# Recognition of a DjlA N-Terminal Domain by a Helical Minibinder

The target is the bacterial co-chaperone DjlA N-terminal domain-containing protein, and the binder is a 73-residue minibinder.

Target sequence: MAEEAAEEAKEEAKEEAKEEAPAEEKKAEGTENQEAEAGNEKPKVDEDIPLSVDEMFGIRLQPAFIERLSDNGKMWLAKAMVNMLIADKVIDQSEMCYLEDALSLVESDEQRAALMETAKKREVSPMENLNTDRMYAGHFFYYLAMIVAADGKVKTSEVNYLMKICGKLGFPPRSAKDVLRWATDMVKLNKERGQMVEGFRHVSPLFADS

Starting design: DDDDEKKRRLKEYMEEIFYRLLRRHFRRLRRRRRRRRRRGRPPPSDDDLARSTAKFLKFVAEFFALFYDFVFN

Predicted starting complex, target first:
């Protein structure tokens, strides 16, 4: 199992490198001018990597949003996500994608290892108040609420932790109920959108004649 | 057979997870390469790349160990 996964990792790595190479060649003349990306990453998204459907519609973390966060904000959000997922000391299969998302937030191998250890031990780690990335505190709150709402099963442990994290975000305690209601509506609407789009895939076209 | 179908579905699901982890690993490597170029640093050595690969494979093995533990608890 692990050895087959390792071999497949190497093959996929080659394919990703090839895709990146053409994009880099396309920008060859402007390579030294990548200051604009470094200095203005906030307004721009890396257009070379397609978003999944869930990322496009705000159900999962978007790469463009992640790129706007400081390292502290990334670690804070990742810790909050892991703590929420292990709050009742049980992580089920449907929640593994959110653990995957949390581990993907951080750039440091050391930080990912620490988050993995927290998940392995199922011991909630202490959270500090969010003192950075304040313009995104509401986005953090909303995304954590989306995790609670995402599979249609609202776990009491996740709700309880969402209420606790509301205080660490600096928001009034009653805000957790409002954010969760909003997140629940968004998940429902996204499901309805998907069903509508899928329904149109089965419609034979009927064009008006000119 | 139900058991064969369950094993096939689990394998497919684990492959999907693996490819997502790999894609994210490449995104991290690309960001690190861009930062190094902006700072005027040389590209990673073969030893640097070997260490990065080993760390990634260890992470994948640990993630699937957690996945297995959570699914077959």

Every structure and binding effect described here was computed, not measured; the effects are plausible, but they remain predictions.

## Ile17Val + Arg20Gln

Both edits fell in the binder's first helix. Ile17 made only slight contact with the target's Glu100. Arg20 formed a salt bridge with that same glutamate, while lying close to the target's Arg60, a like charge.

Computed binding went down, and the starting design remained the working design. The mutant's modelled placement was too uncertain for its new contacts to be read. Gln20 could not keep the salt bridge, but with two edits made together the cause stayed open.

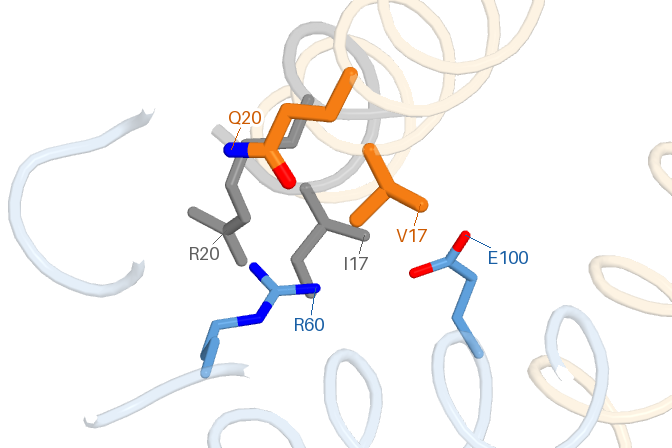
Close-up of Arg20Gln and Ile17Val near the target's Arg60 and Glu100, with the old side chains gray, the new ones orange and the target's residues blue. The close-ups each come from a single predicted structure, whose polar contacts are dashed; the text goes by what most predictions agree on, which may be fewer bonds.

## Met14Ala + Arg24Ile

Met14, in the first helix, had no steady contact with the target. Arg24, further along, had many: salt bridges with the target's Glu100 and Asp101, and hydrogen bonds to Ser104 and to the backbone of Glu100. It also sat near the target's Arg60.

The pair was predicted to diminish binding, and neither edit was kept. Again no reliable placement emerged. A likely reason is that isoleucine's side chain can neither pair with acids nor form hydrogen bonds.

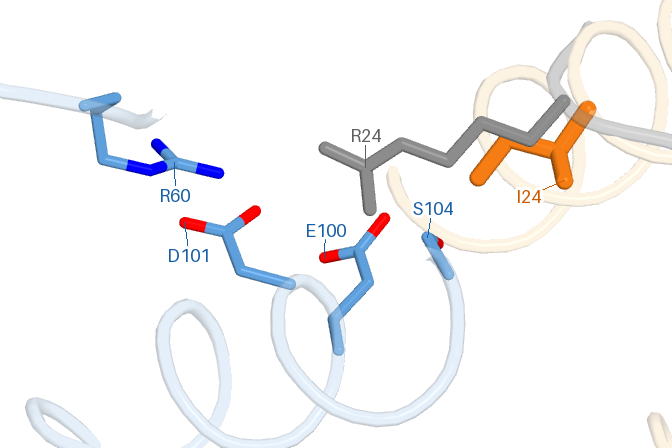
Close-up of Arg24Ile, the variant laid onto the earlier design's pose, with the target's Arg60, Glu100, Asp101 and Ser104.

## Tyr13Arg + Arg24His

Tyr13 packed against the target's Gln93 from the first helix. Arg24 still held the salt bridges and hydrogen bonds just described.

This mutant brought a predicted gain, and both edits entered the working design. Arg13 kept the packing on Gln93 and added a hydrogen bond to it. His24 gave up the salt bridges but hydrogen-bonded to the target's Asp101 and packed against Ser104. The pose shifted, and the binder's Arg34 gained a salt bridge with the target's Glu67. Histidine may have suited position 24 because, unlike isoleucine, it could still hydrogen-bond to an acid.

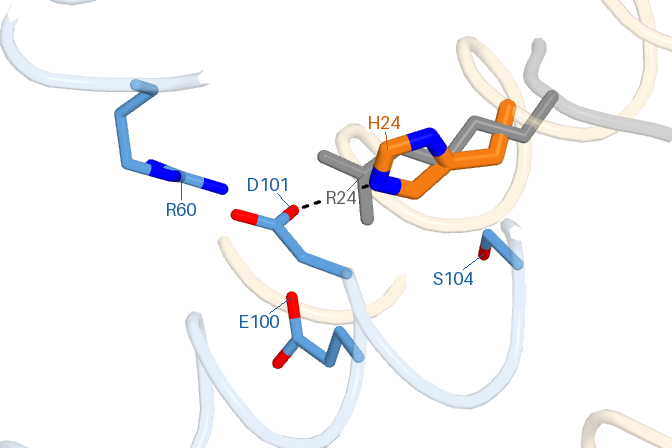
Close-up of Arg24His with the target's Arg60, Glu100, Asp101 and Ser104.

## Leu21Met + Phe67Ala + Phe70Leu

Leu21, in the first helix, packed on the target's Glu100. In the second helix, Phe67 packed on Met96, and Phe70 covered Ile91, Met96, Ala119 and Arg122 of the target.

Computed binding went up, and all three edits were carried forward. Met21 and Ala67 kept their contacts. Leu70 lost Met96 but gained a hydrogen bond from its backbone to the target's Arg122. As the pose shifted, the binder's Ile17 reached Met96 and Leu10 reached Gln93, while Arg27 lost a salt bridge with Glu55. Less bulk on the second helix may have eased the fit, though the edits were not tested separately.

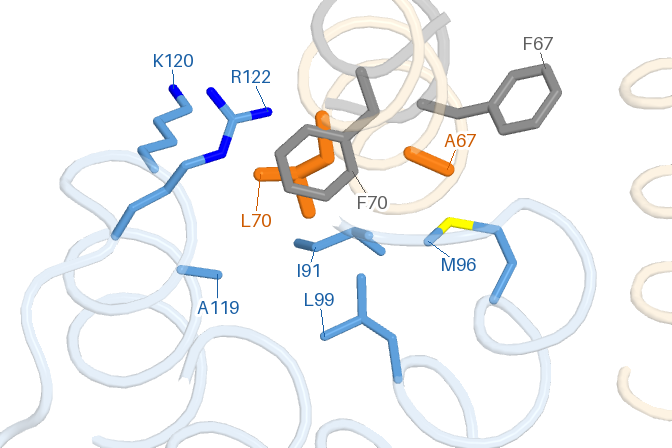
Close-up of Phe70Leu and Phe67Ala with the target's Ile91, Met96, Leu99, Ala119, Lys120 and Arg122.

## Met21His + Phe26Asn + Leu70Asp

Met21 packed on the target's Glu100, and Phe26, also in the first helix, lightly touched Ile49. Leu70 lay against Ile91, Ala119 and Arg122.

The combination was predicted to be severely damaging, and the working design was unchanged. The binder adopted a different pose, in which His21 made only slight contact with Glu100, and Asn26 and Asp70 had no steady contact at all. Asp70 probably contributed, since a charged side chain is a poor match for nonpolar neighbors such as Ile91 and Ala119.

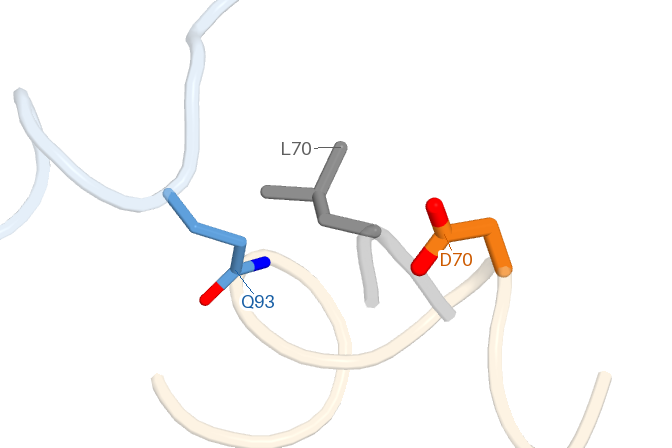
Close-up of Leu70Asp, the old binder laid onto the new pose, with the target's Gln93.

## Leu10Phe + His25Val + Leu66Ala

Leu10 packed on the target's Gln93 and hydrogen-bonded to it through its backbone. His25 had no steady contact. Leu66, in the second helix, packed against the target's Leu99, Met116, Ala119 and Lys120.

A predicted loss followed, and the edits were dropped. Phe10 preserved both interactions with Gln93, and Val25 remained without contact. Ala66, however, kept only Met116. The small alanine side chain was probably too short to cover the rest of that surface.

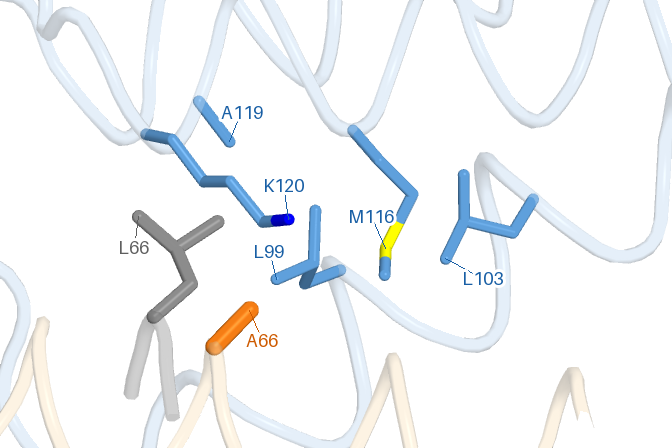
Close-up of Leu66Ala with the target's Leu99, Leu103, Met116, Ala119 and Lys120.

## Phe26Leu + Arg31Ser + Leu70Val

Phe26 lightly touched the target's Ile49. Arg31, in the first helix, formed a salt bridge with Glu67, and Leu70 packed on Ile91, Ala119 and Arg122.

The trio was predicted to be tolerated, with computed binding essentially level; the working design was retained. Leu26 and Ser31 had no steady contact, so the salt bridge was lost. Val70 kept Ile91 and gained Met96, but lost Ala119 and Arg122. Valine's nonpolar character may have helped it stand in for leucine here, where aspartate had not.

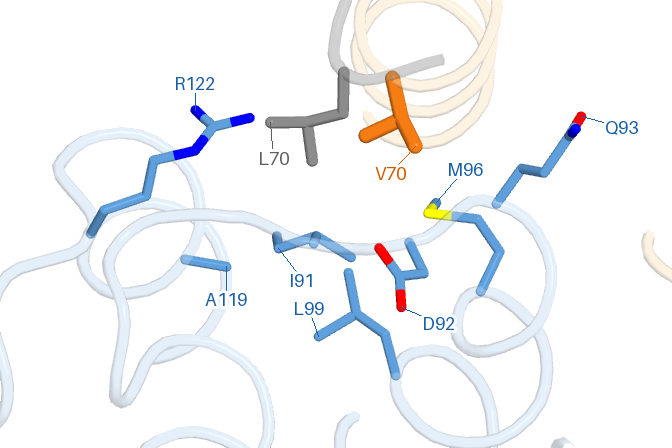
Close-up of Leu70Val with the target's Ile91, Asp92, Gln93, Met96, Leu99, Ala119 and Arg122.

## Arg23Gln + Arg34Met + Leu66Phe

Arg23, in the first helix, packed on the target's Ile49 and formed a salt bridge with Glu55. Arg34 no longer had a steady contact. Leu66 covered Leu99, Met116, Ala119 and Lys120.

Computed binding barely moved, and none of these edits was adopted. Gln23 kept Ile49 but lost the salt bridge, while Met34 touched nothing steadily. Phe66 held all of leucine's contacts and added Ile91, Met96 and Arg122. That broader nonpolar contact may have offset losses elsewhere.

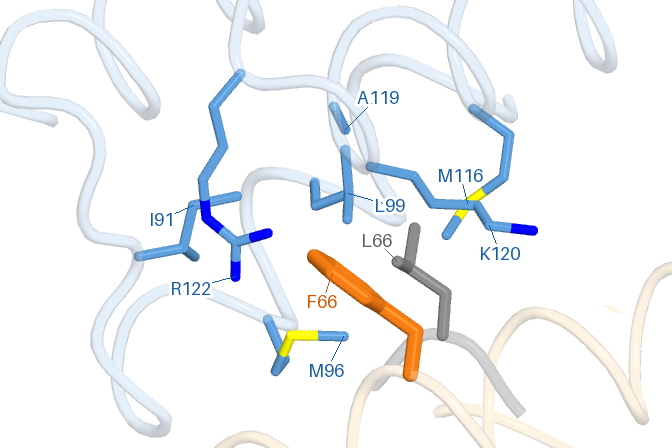
Close-up of Leu66Phe with the target's Ile91, Met96, Leu99, Met116, Ala119, Lys120 and Arg122.

## His25Ile + Arg39Ser + Leu66Lys

His25 had no steady contact. Arg39, near the end of the first helix, packed on the target's Glu16. Leu66 occupied the same largely nonpolar patch as before.

The result was a large predicted loss, leaving the working design in place. No dependable pose was found, so new contacts cannot be described. Lys66 is a plausible contributor: it would bring a positive charge toward nonpolar residues and the target's own Lys120.

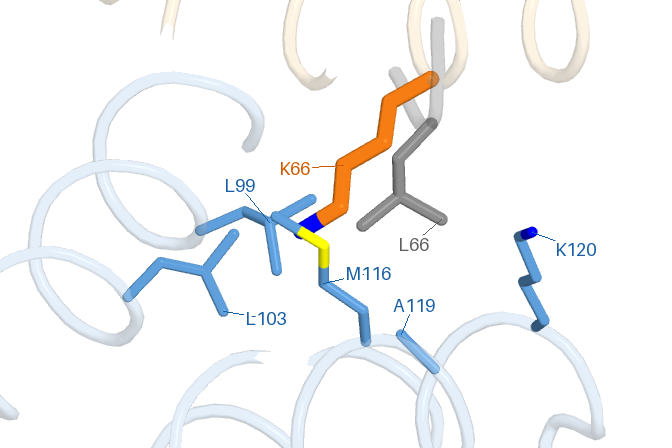
Close-up of Leu66Lys, the variant laid onto the earlier design's pose, with the target's Leu99, Leu103, Met116, Ala119 and Lys120.

## Glu16Arg + Arg20Gln + Arg37Leu

All three positions lie in the first helix. The binder's Glu16 and Arg37 had no steady contacts. Arg20 formed salt bridges with the target's Glu55, Glu100 and Asp101, but lay against Arg60, a like charge.

Computed binding went up by a wide margin, and all three edits were carried forward. Gln20 hydrogen-bonded to the target's Arg60, Glu100 and Asp101 and to the backbone of Cys97. The binder's His24 gained hydrogen bonds to Glu100 and Asp101. Uncharged glutamine may have relieved the repulsion from Arg60 while still serving the acids. The same edit had accompanied a loss in the starting design, so its value probably depended on its surroundings.

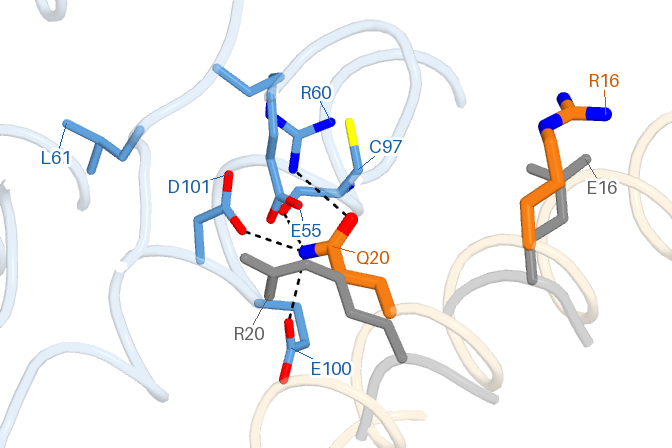
Close-up of Arg20Gln and Glu16Arg with the target's Glu55, Arg60, Leu61, Cys97, Glu100 and Asp101.

## Leu10Phe + Lys55Arg + Phe63Leu

Leu10 now only grazed the target's Gln93. In the second helix, Lys55 formed a salt bridge with Asp109, and Phe63 packed on Leu99, Glu100 and Leu103.

This mutant was predicted to be highly damaging, and its edits were discarded. Phe10 made fuller contact with Gln93, but Arg55 lost the salt bridge and Leu63 lost Leu103. The binder's Gln20 also lost its hydrogen bonds to Glu100, Asp101 and the Cys97 backbone. Leucine's smaller, nonaromatic side chain may have filled position 63 less well.

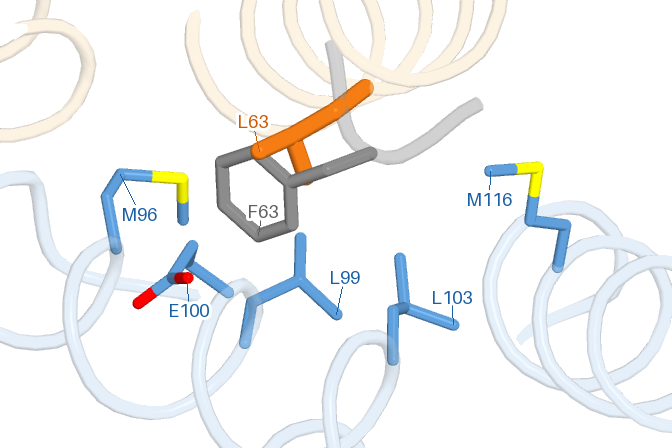
Close-up of Phe63Leu with the target's Met96, Leu99, Glu100, Leu103 and Met116.

## Arg27Ala + Arg38Ile + Arg51Glu

Arg27, in the first helix, packed on the target's Ile49 and Pro63, hydrogen-bonded to the backbone of Pro50 and formed a salt bridge with Glu55. Arg38 paired with the target's Glu20 but lay near Lys26. Arg51, in the second helix, had no steady contact.

Computed binding went down, so the working design stood. Ala27 kept only a slight touch on Ile49, and Ile38 and Glu51 made no steady contacts. Alanine's short, uncharged side chain could not replace arginine's interactions, which probably contributed.

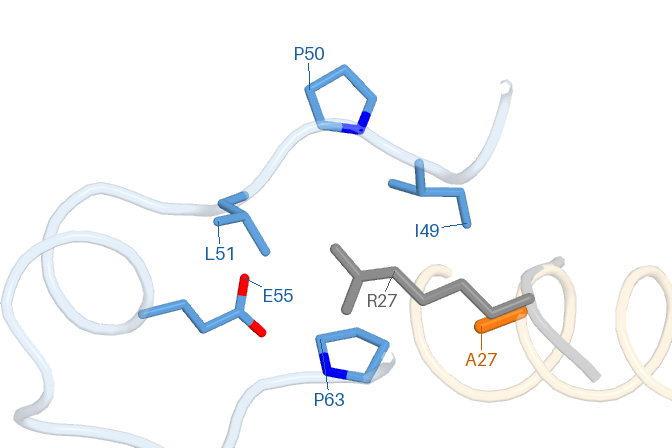
Close-up of Arg27Ala with the target's Ile49, Pro50, Leu51, Glu55 and Pro63.

## Met21Ala + Arg32Glu + Asp48Glu

Met21 packed on the target's Glu100. Arg32, in the first helix, and Asp48, in the second, had no steady contacts.

The edits were predicted to diminish binding and were not kept. Ala21 barely reached Glu100, while Glu32 and Glu48 remained without contact. The binder's Gln20 again lost its hydrogen bonds to Glu100, Asp101 and the Cys97 backbone. The shorter side chain at position 21 may have weakened the packing there.

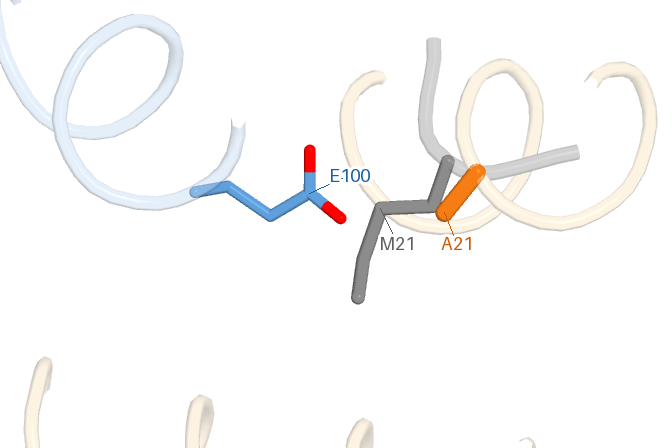
Close-up of Met21Ala with the target's Glu100.

## Ile17Gln + Glu62Gln

Ile17 by now packed on the target's Met96, Cys97 and Glu100. Glu62, in the second helix, lightly touched Met116.

The forecast was a large loss, and neither edit was retained. Gln17 hydrogen-bonded to Glu100 and to the backbone of Cys97, but no longer packed on Met96 or Cys97. Gln62 packed more fully on Met116. The new hydrogen bonds apparently did not repay the lost nonpolar contact at position 17.

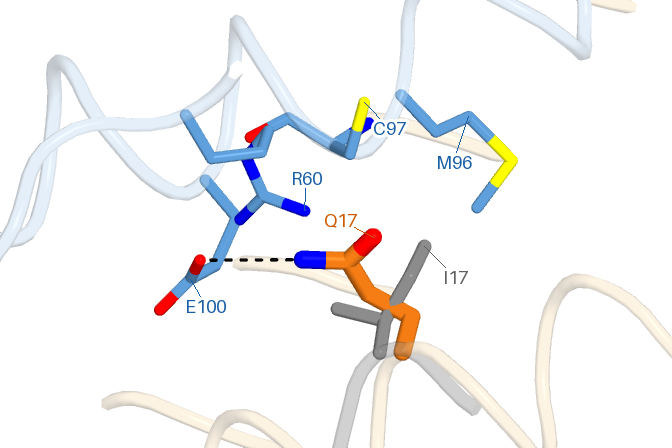
Close-up of Ile17Gln with the target's Arg60, Met96, Cys97 and Glu100.

## Ile17Val + Glu62Asp

The same two positions were changed again, from the same working design, with Ile17 and Glu62 making the contacts just described.

The pair was predicted to be advantageous, and both edits were adopted. Val17 kept Met96, Cys97 and Glu100, and Asp62 still lightly touched Met116. The backbones of the binder's Lys6 and Leu10 gained hydrogen bonds to Gln93, and Met14 packed on Met96. Valine probably worked because it stayed nonpolar. Its earlier appearance, beside Arg20Gln in the starting design, had coincided with a loss, so context mattered here too.

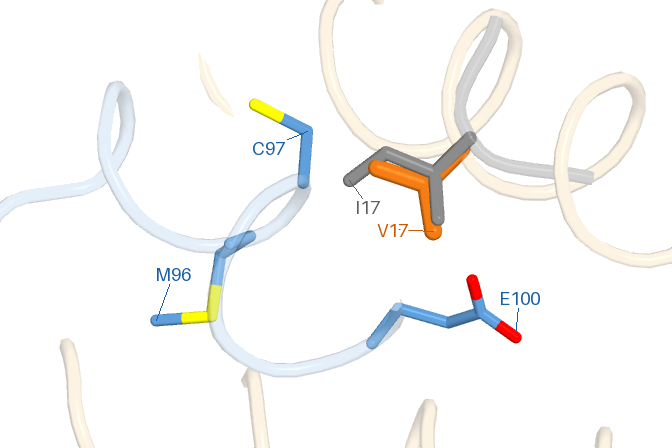
Close-up of Ile17Val with the target's Met96, Cys97 and Glu100.

## Arg28His + Asp69Leu + Leu70Val

Arg28, in the first helix, lay near the target's Arg112, a like charge. In the second helix, Asp69 lightly touched Lys120 and Arg122, and Leu70 packed on Ile91, Met96 and Arg122.

Computed binding fell sharply, and the edits were rejected. No trustworthy pose was available to explain the fall. Losing Asp69's negative charge beside two positive residues may have contributed; Leu70Val had been tolerated in other company.

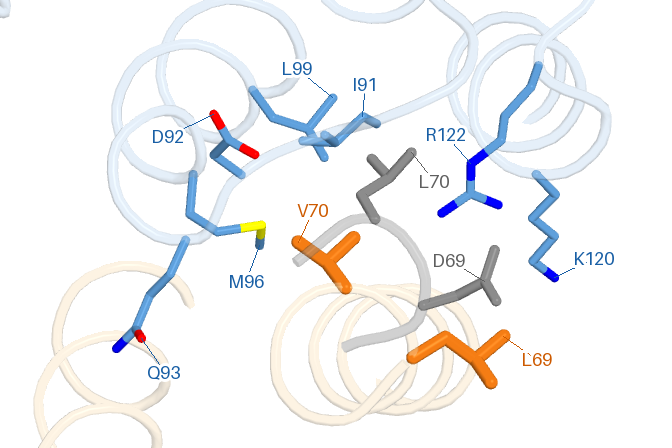
Close-up of Leu70Val and Asp69Leu with the target's Ile91, Asp92, Gln93, Met96, Leu99, Lys120 and Arg122.

## The best design

The best design was the one completed by Ile17Val + Glu62Asp, with a large predicted gain over the starting design.

Best design sequence: DDDDEKKRRLKERMERVFYQMLRHHFRRLRRRRRRRLRRGRPPPSDDDLARSTAKFLKFVADFFALAYDLVFN

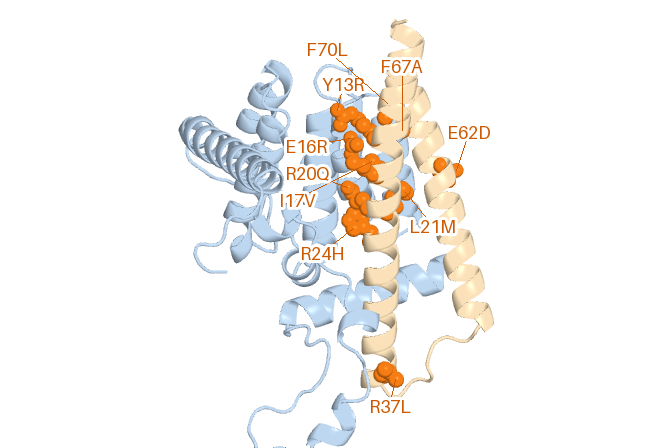
The whole complex, with the target pale blue, the binder pale orange and the side chains that differ from the start shown as orange spheres.

## What this target wants from a binder

The predictions favor a nonpolar second helix against the target's Met96, Leu99, Leu103, Met116 and Ala119. Phe59 and Phe63 supply aromatic bulk, although Phe59 was never varied. Position 66 favors leucine or phenylalanine; alanine and lysine appeared only in losing combinations. Position 70 favors leucine, with valine giving mixed results and aspartate accompanying a large loss.

On the first helix, position 17 favors a compact nonpolar side chain, and position 21 favors methionine over alanine or histidine. Near Glu100, Asp101 and Arg60, uncharged Gln20 and hydrogen-bonding His24 serve the best design, though glutamine's benefit depended on context. Arg27 suits the mixed surface of Ile49, Pro50, Pro63 and Glu55.

The main things to avoid are charge in the nonpolar patch, side chains too short to cover it, and polar replacements at position 17. Not every salt bridge appears essential: combinations that lost those of Arg23 or Arg31 were predicted to hold level. Because edits were made in groups, these preferences are guides rather than isolated effects.